# Tuning a minibinder against CheA, step by step

The target is a domain of CheA, a histidine kinase in bacterial chemotaxis. Its site is mostly helical, with an acidic stretch near the N-terminus, a basic patch and exposed hydrophobic side chains. All structures and outcomes here are computed, and none has been tested experimentally.

Target sequence: MDDLLREILTEAAESLTTLDVELVKLEKTPDDPALLGNIFRMVHTVKGTCGFLGLPRLEAVAHSAENVLGKFRDGELVVTEHAVSLILESIDRIKDILSELEANEAEPDGDDKGLIDLPHLSGPV

Starting binder, 83 residues: NKKKKKKKANKFMKRLNKLLERLLKVSGDTEIVERLEKIMLPIIREYDDQDDDDDEALLFFMDRMNFLMRVVKRLIAKFEAAQ

Predicted structure:
């Protein structure tokens, strides 16, 4: 693996690991706008930076999570335990893709339909 | 306020360029620096397209620049350790 790709992947994975504490806090205080903003910004950064690496699976999952987080931040979608669980699963999926990229220099095959297609979260409370 | 935001953005760009110069020095690898510059360019262009008083745009710019600075610092440390 080339040095630049390796260090980008390592930094992205470490950045996402810092979200674990934020996401635990979100489950406890789901309507904290500063917390939602921080999580959104981290996902946005990972998506934008990794998007230039030609990683369509990663970008699709990150894009979907970003959209849901944006709606939480803007008050357009109620933050529920189910919605938070799907965001956690999305972040775990991104971490798995990054880990496989680090090991194999290619995105793994997989089905992300349940994460990319989150229509059951579109209703207001 | 727009002068303050532009000064802050320019400070980040200056710091990243200084790190890239150091990376070139320790690595001797112009290709890796060129690849990093290609990643920087869209970030700069996206920020330049925003309103001068957009606080969120400055935050996104700073976040991505900080991410890249951390990557460059990792590379510098790697090449220095190999010496």
């Amino acid at each position: 693996m080339d040095d630049l790709l390796r260090e980008i992947l390592t930094e992205a994975a470490e950045s996402l690991t810092t979200l674990d504490v934020e996401l635990v806090k979100l489950e406890k205080t789901p309507d904290d706008p500063a917390l939602l903003g921080n999580i959104f910004r981290m996902v946005h950064t990972v998506k934008g930076t990794c998007g230039f690496l030609g990683l369509p699976r990663l970008e699709a999952v990150a894009h979907s999570a970003e959209n849901v987080l944006g709606k939480f931040r803007d008050g357009e979608l109620v933050v529920t335990e189910h919605a938070v669980s799907l965001i956690l699963e999305s972040i775990d999926r991104i971490k798995d893709i990054l880990s496989e990229l680090e090991a194999n220099e290619a995105e793994p095959d997989g089905d992300d339909k349940g994460l990319i297609d989150l229509p059951h979260l579109s209703g207001p409370v | 306020n727009k002068k303050k935001k532009k000064k802050k953005a320019n400070k980040f760009m200056k710091r990243l360029n200084k790190l890239l110069e150091r990376l070139l020095k320790v690595s001797g690898d112009t290709e890796i620096v060129e690849r990093l510059e290609k990643i920087m360019l869209p970030i700069i262009r996206e920020y330049d397209d925003q309103d001068d008083d957009d606080d969120e745009a400055l935050l996104f710019f700073m976040d991505r620049m900080n991410f890249l600075m951390r990557v460059v610092k990792r590379l510098i440390a790697k090449f220095e350790a190999a010496q």

The binder meets the site with helix 2 (including positions 32 to 46) and helix 3 (including 56 to 79). Each step applies paired substitutions to the best design so far, so an outcome belongs to the pair.

## 1. I39->F/R64->S

Binder I39 rests on target F52, while R64 hydrogen-bonds to target H44 and lies against T45 and G48. With both substitutions introduced, predicted binding improves, and this becomes the best design so far.

F39 reaches target I8 and T49 as well as F52. S64 only grazes T45, and binder E46 takes over hydrogen bonding to H44. The larger ring plausibly fills hydrophobic space, while serine may make room for E46.

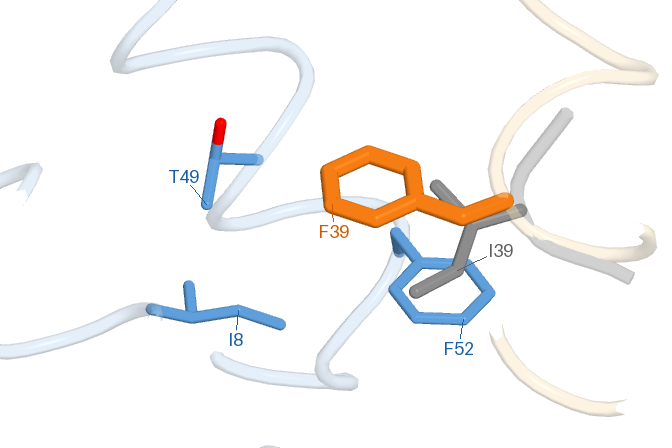
I39->F beside target I8, T49 and F52, with the old side chain gray, the new one orange and target residues blue. Throughout, dashed lines are the polar contacts of just the one model drawn; only those that persist from model to model count as bonds in the text.

## 2. K7->R/F79->Y

Binder K7 has no stable target contact, and F79 brushes target D3. The model suggests that the pair leaves affinity about where it was, so it is not kept.

R7 stays out of the interface. Y79's hydroxyl hydrogen-bonds to D3, perhaps gaining little over the bonds both could make with water.

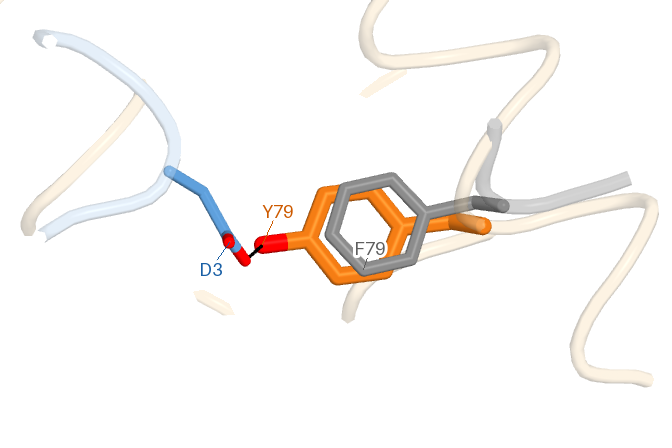
F79->Y beside target D3.

## 3. R15->E/P42->Y

Neither binder residue now touches the target consistently. Compared with the best design so far, the pair is predicted to preserve affinity and is set aside.

Binder Y42 and K38 settle on target F52, but E46 loses target H44 and L75 loses target L4. Gains and losses may cancel.

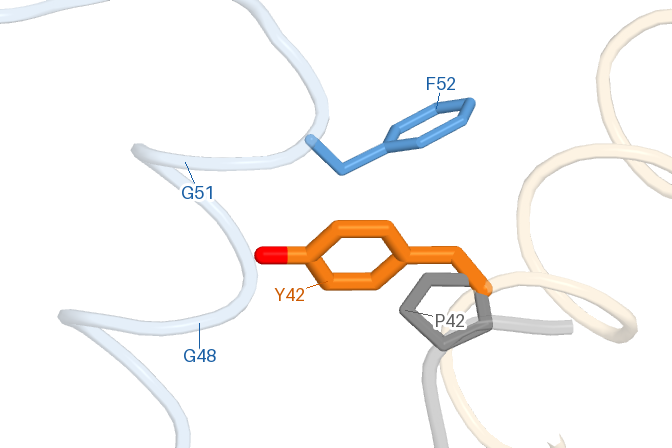
P42->Y beside target G48, G51 and F52.

## 4. E46->D/F79->L

Binder E46 hydrogen-bonds to target H44, and F79 skims target D3. When these substitutions are introduced, modelled binding weakens.

Neither new residue holds a contact. Aspartate keeps the charge but is one methylene shorter, probably too short to reach H44.

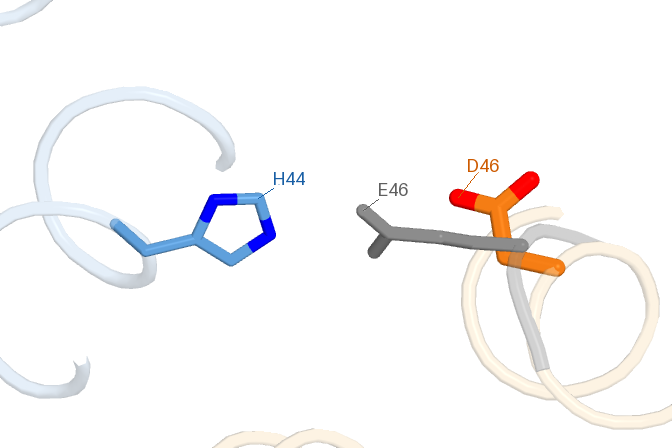
E46->D beside target H44.

## 5. E56->R/V71->W

Binder E56 forms a salt bridge with target R73, and V71 nestles against target E7, I8 and E11. The model suggests that the pair leaves affinity far lower.

R56 pairs with target D74 but puts positive charge beside R73. W71 reaches target T49, while binder F67 loses A12 and T49, and E46 loses H44. Crowding and repulsion could both contribute.

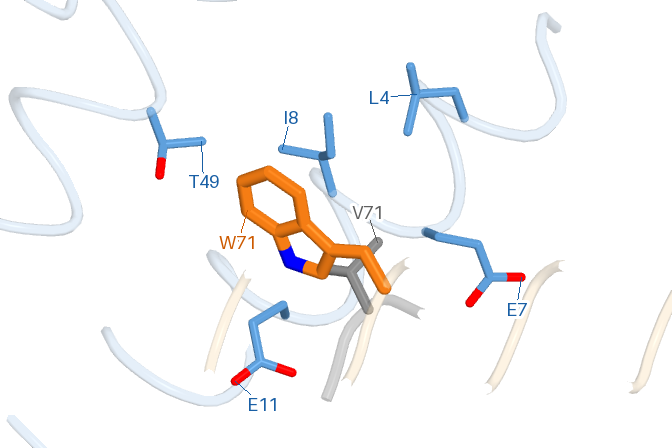
V71->W beside target L4, E7, I8, E11 and T49.

## 6. I32->L/E46->D

Binder I32 leans on target L4, and E46 bonds to target H44. Against the best design so far, the pair is predicted to reduce affinity.

L32 still meets L4, whereas D46 again misses H44. The repetition casts suspicion on aspartate without isolating it.

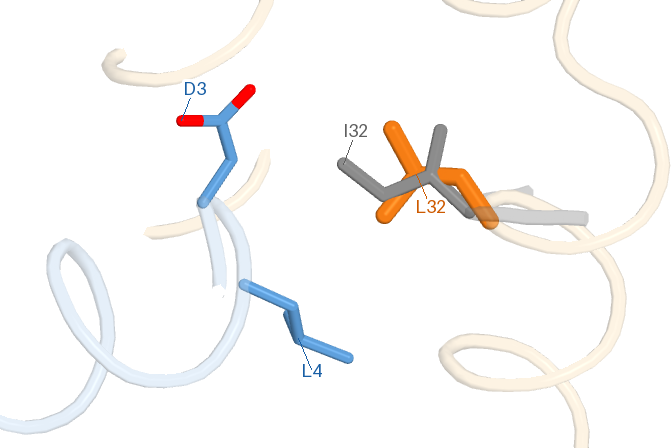
I32->L beside target D3 and L4.

## 7. E56->W/F67->Y

Binder E56 pairs with target R73, and F67 covers target E11, A12, T45 and T49. With both replaced, predicted binding is essentially unchanged, and neither substitution is kept.

W56 spreads over target G37, F40, R41 and R73. Y67 retains the ring's contacts and hydrogen-bonds to the backbone of target I8 and A12. The lost salt bridge and the cost of burying a hydroxyl may offset these gains.

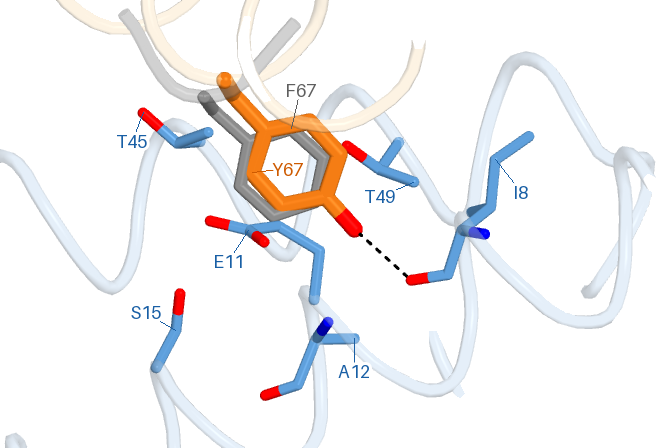
F67->Y beside target I8, E11, A12, S15, T45 and T49.

## 8. R35->Y/R74->W

Binder R35 forms a salt bridge with target D2 and touches L4. Binder R74 lies along target E7 and pairs with E11 and E14. The model suggests that the substitutions leave affinity much lower.

No reliable pose emerges, so new contacts are unknown. Removing positive charges that face an acidic surface is a plausible cause.

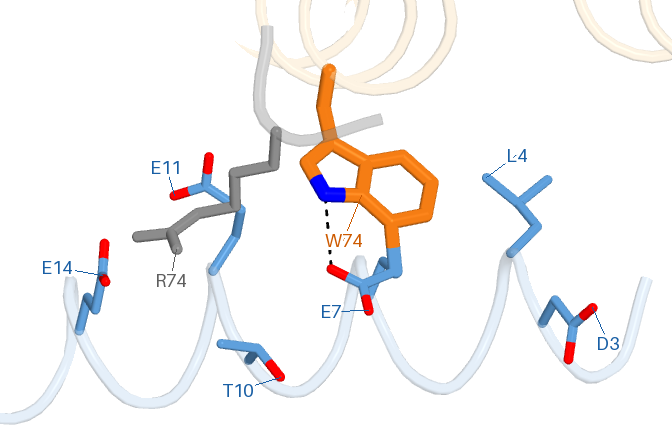
R74->W with target D3, L4, E7, T10, E11 and E14.

## 9. I32->S/L75->I

Binder I32 and L75 both touch target L4, with L75 also meeting D3 and E7. Relative to the best design so far, the pair is predicted to lower affinity.

S32 hardly reaches L4, I75 retains only E7, and binder K78 loses its salt bridge to D3. Smaller size and altered branching probably leave L4 poorly covered.

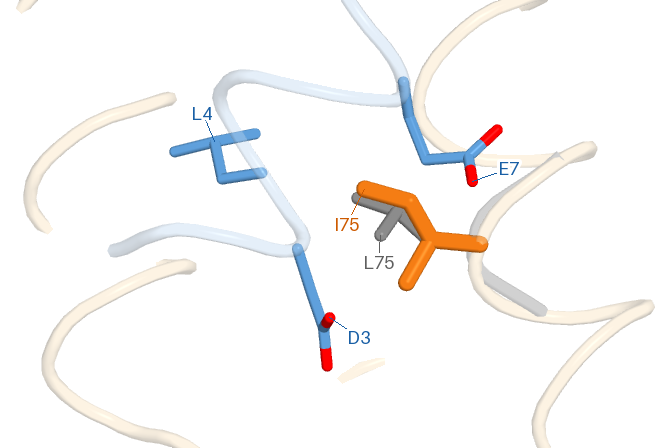
L75->I beside target D3, L4 and E7.

## 10. E46->R/V71->A

Binder E46 bonds to target H44, and V71 fits against target E7, I8 and E11. When these substitutions are made, predicted binding weakens sharply.

R46 lies on target F52 instead, A71 loses E11, and binder I32 and R35 slip off target L4. Alanine may underfill a space that tryptophan seemed to crowd.

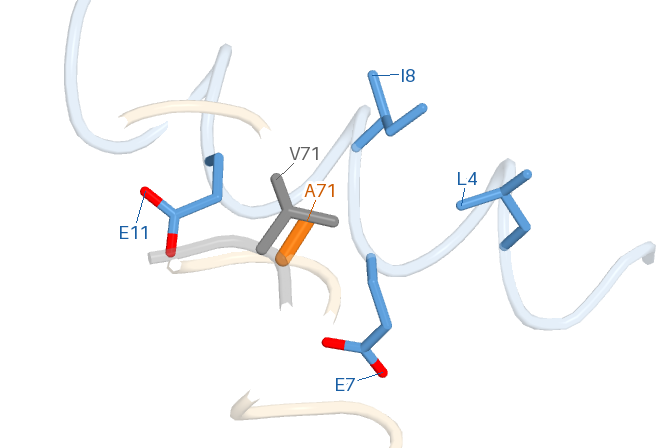
V71->A beside target L4, E7, I8 and E11.

## 11. E46->Q/F67->L

Binder E46 engages target H44, and F67 spans target E11, A12, T45 and T49. The model suggests that the pair leaves affinity far below its previous level.

Q46 merely brushes target F52, and L67 keeps only E11. Giving up both the hydrogen bond and broad packing, with little in return, likely explains the drop.

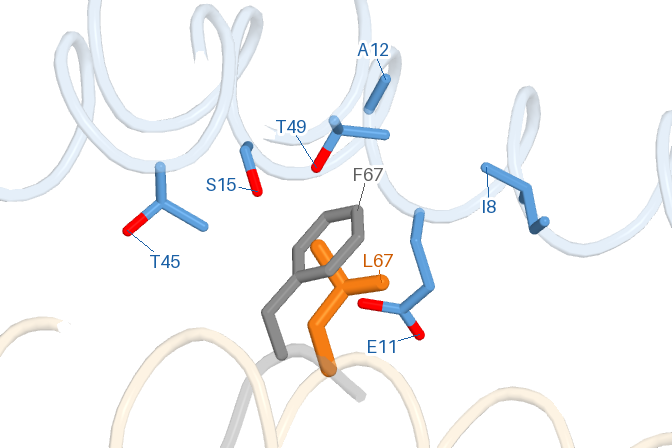
F67->L beside target I8, E11, A12, S15, T45 and T49.

## 12. F39->L/E56->Q

Binder F39 sits against target I8, T49 and F52, and E56 pairs with target R73. Compared with the best design so far, the pair is expected to reduce affinity.

L39 makes only glancing contacts, and neutral Q56 has no lasting partner. Binder P42 and I43 move onto F52, apparently without making up for the ring and the charge.

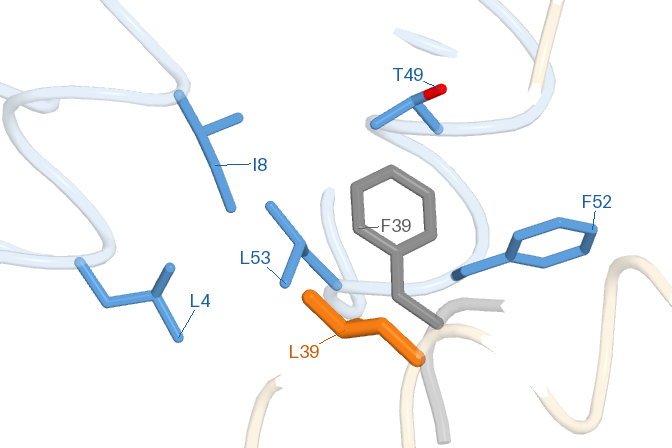
F39->L beside target L4, I8, T49, F52 and L53.

## 13. I32->F/K38->D

Binder I32 rests on target L4, and K38 grazes target F52. With the pair introduced, modelled binding is greatly weakened.

F32 touches target D3 as well as L4, and D38 still grazes F52. These contacts do not explain the loss.

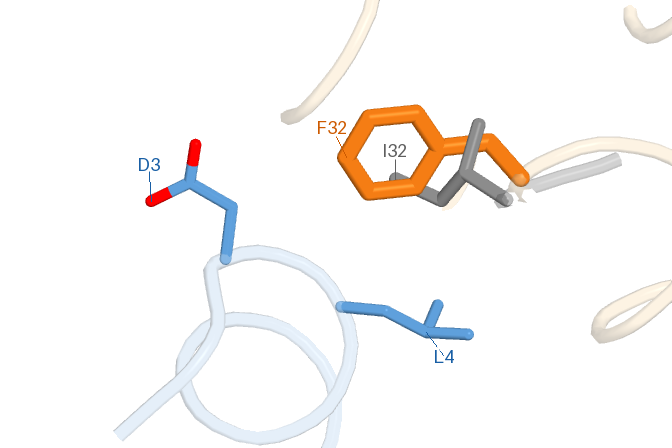
I32->F beside target D3 and L4.

## 14. F67->Y/L75->K

Binder F67 covers target E11, A12, T45 and T49, while L75 contacts target D3, L4 and E7. The model suggests that affinity ends up much lower.

Y67 repeats its backbone hydrogen bonds. K75 forms a salt bridge with D3, but both it and binder I32 lose L4. Since Y67 was tolerated in step 7, lysine is the likelier cause.

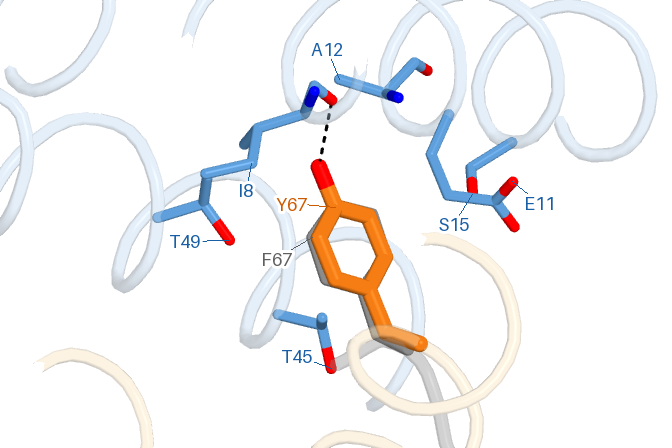
F67->Y beside target I8, E11, A12, S15, T45 and T49.

## 15. L59->D/F67->Q

Binder L59 lies against target R41, and F67 against target E11, A12, T45 and T49. Measured against the best design so far in the model, the pair is predicted to preserve affinity, and it is not kept.

D59 adds a salt bridge to R41. Q67 touches E11 and T45 and hydrogen-bonds to T49. These polar contacts may compensate for the missing ring.

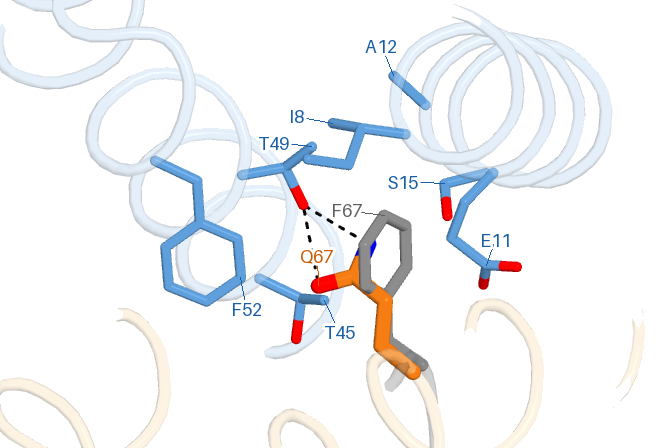
F67->Q beside target I8, E11, A12, S15, T45, T49 and F52.

## 16. D63->T/F79->Y

Binder D63 forms a salt bridge with target R41, and F79 lightly touches target D3. When both are replaced, predicted binding improves, making this the best design so far.

T63 stays against R41 without the charge, Y79 hydrogen-bonds to D3, and binder S64 gains a hydrogen bond to target T45. Y79 brought no clear gain in step 2, so threonine may help seat helix 3, though it is never tried alone.

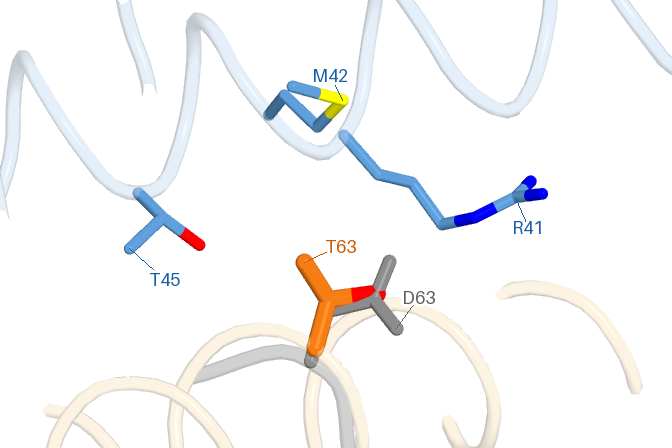
D63->T beside target R41, M42 and T45.

## 17. E46->M/L75->F

Binder E46 touches and hydrogen-bonds to target H44, and L75 meets target D3, L4 and E7. The model suggests that the pair leaves affinity far lower.

M46 finds no stable partner. F75 keeps leucine's contacts, but binder V71 and R74 lose their packing on E7, and Y79 loses its bond to D3. The ring may prop the helix away.

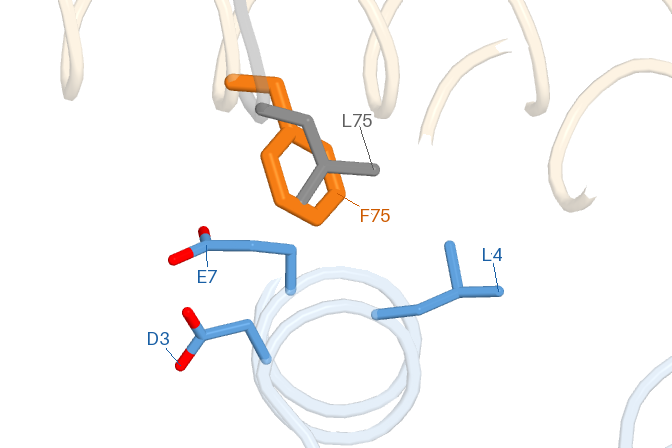
L75->F beside target D3, L4 and E7.

## 18. R35->I/R74->Y

Binder R35 pairs with target D2 and touches L4, while R74 lies on target E7 and pairs with E11 and E14. Compared with the best design so far, the substitutions are predicted to reduce affinity severely.

As in step 8, the pose is too uncertain to read. Lost charge pairing fits both results, but the arginines' separate roles remain unresolved.

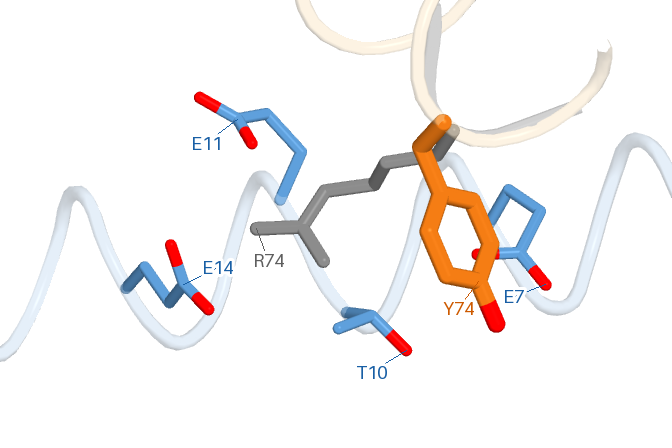
R74->Y, laid onto the earlier design's pose, with target E7, T10, E11 and E14.

## What this target wants from a binder

The best design overall comes from step 16 and carries I39->F/D63->T/S64 in place of R64/F79->Y. Its interface is confidently modelled, and it is predicted to bind better than the start.

Final sequence: NKKKKKKKANKFMKRLNKLLERLLKVSGDTEIVERLEKFMLPIIREYDDQDDDDDEALLFFMTSMNFLMRVVKRLIAKYEAAQ

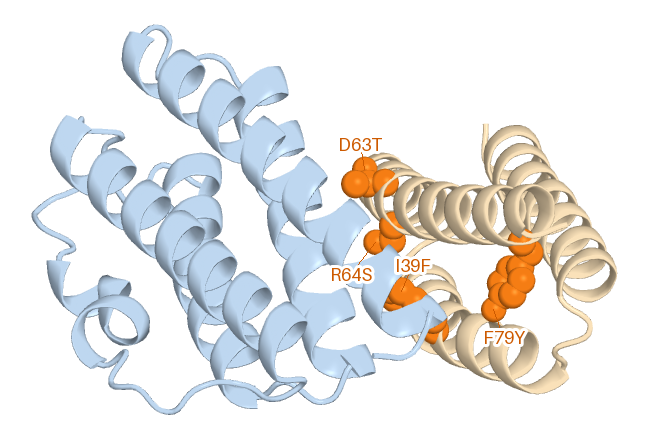
The final complex, with the target pale blue, the binder pale orange and side chains differing from the start as orange spheres.

The predictions favor well-fitted hydrophobic side chains: binder I32, L36 and L75 around target L4, V71 against target I8, and F39 across target I8, T49 and F52. Binder F67 covers target A12 and T45, although tyrosine and glutamine are tolerated in particular pairs.

Facing the acidic stretch, they favor keeping binder R35, R70, R74 and K78, with Y79 bonding to target D3. Opposite, they favor glutamate at 46 for target H44, and small polar T63 and S64 by target R41 and T45. Binder L59 and F60 also rest on R41, which becomes E56's salt-bridge partner in the final model.

Although paired substitutions blur individual effects, the predictions argue against removing R35 and R74 together, replacing E46, shrinking F39, or changing size or shape at 32, 71 and 75. Extra contacts alone do not reliably improve predicted binding to this site.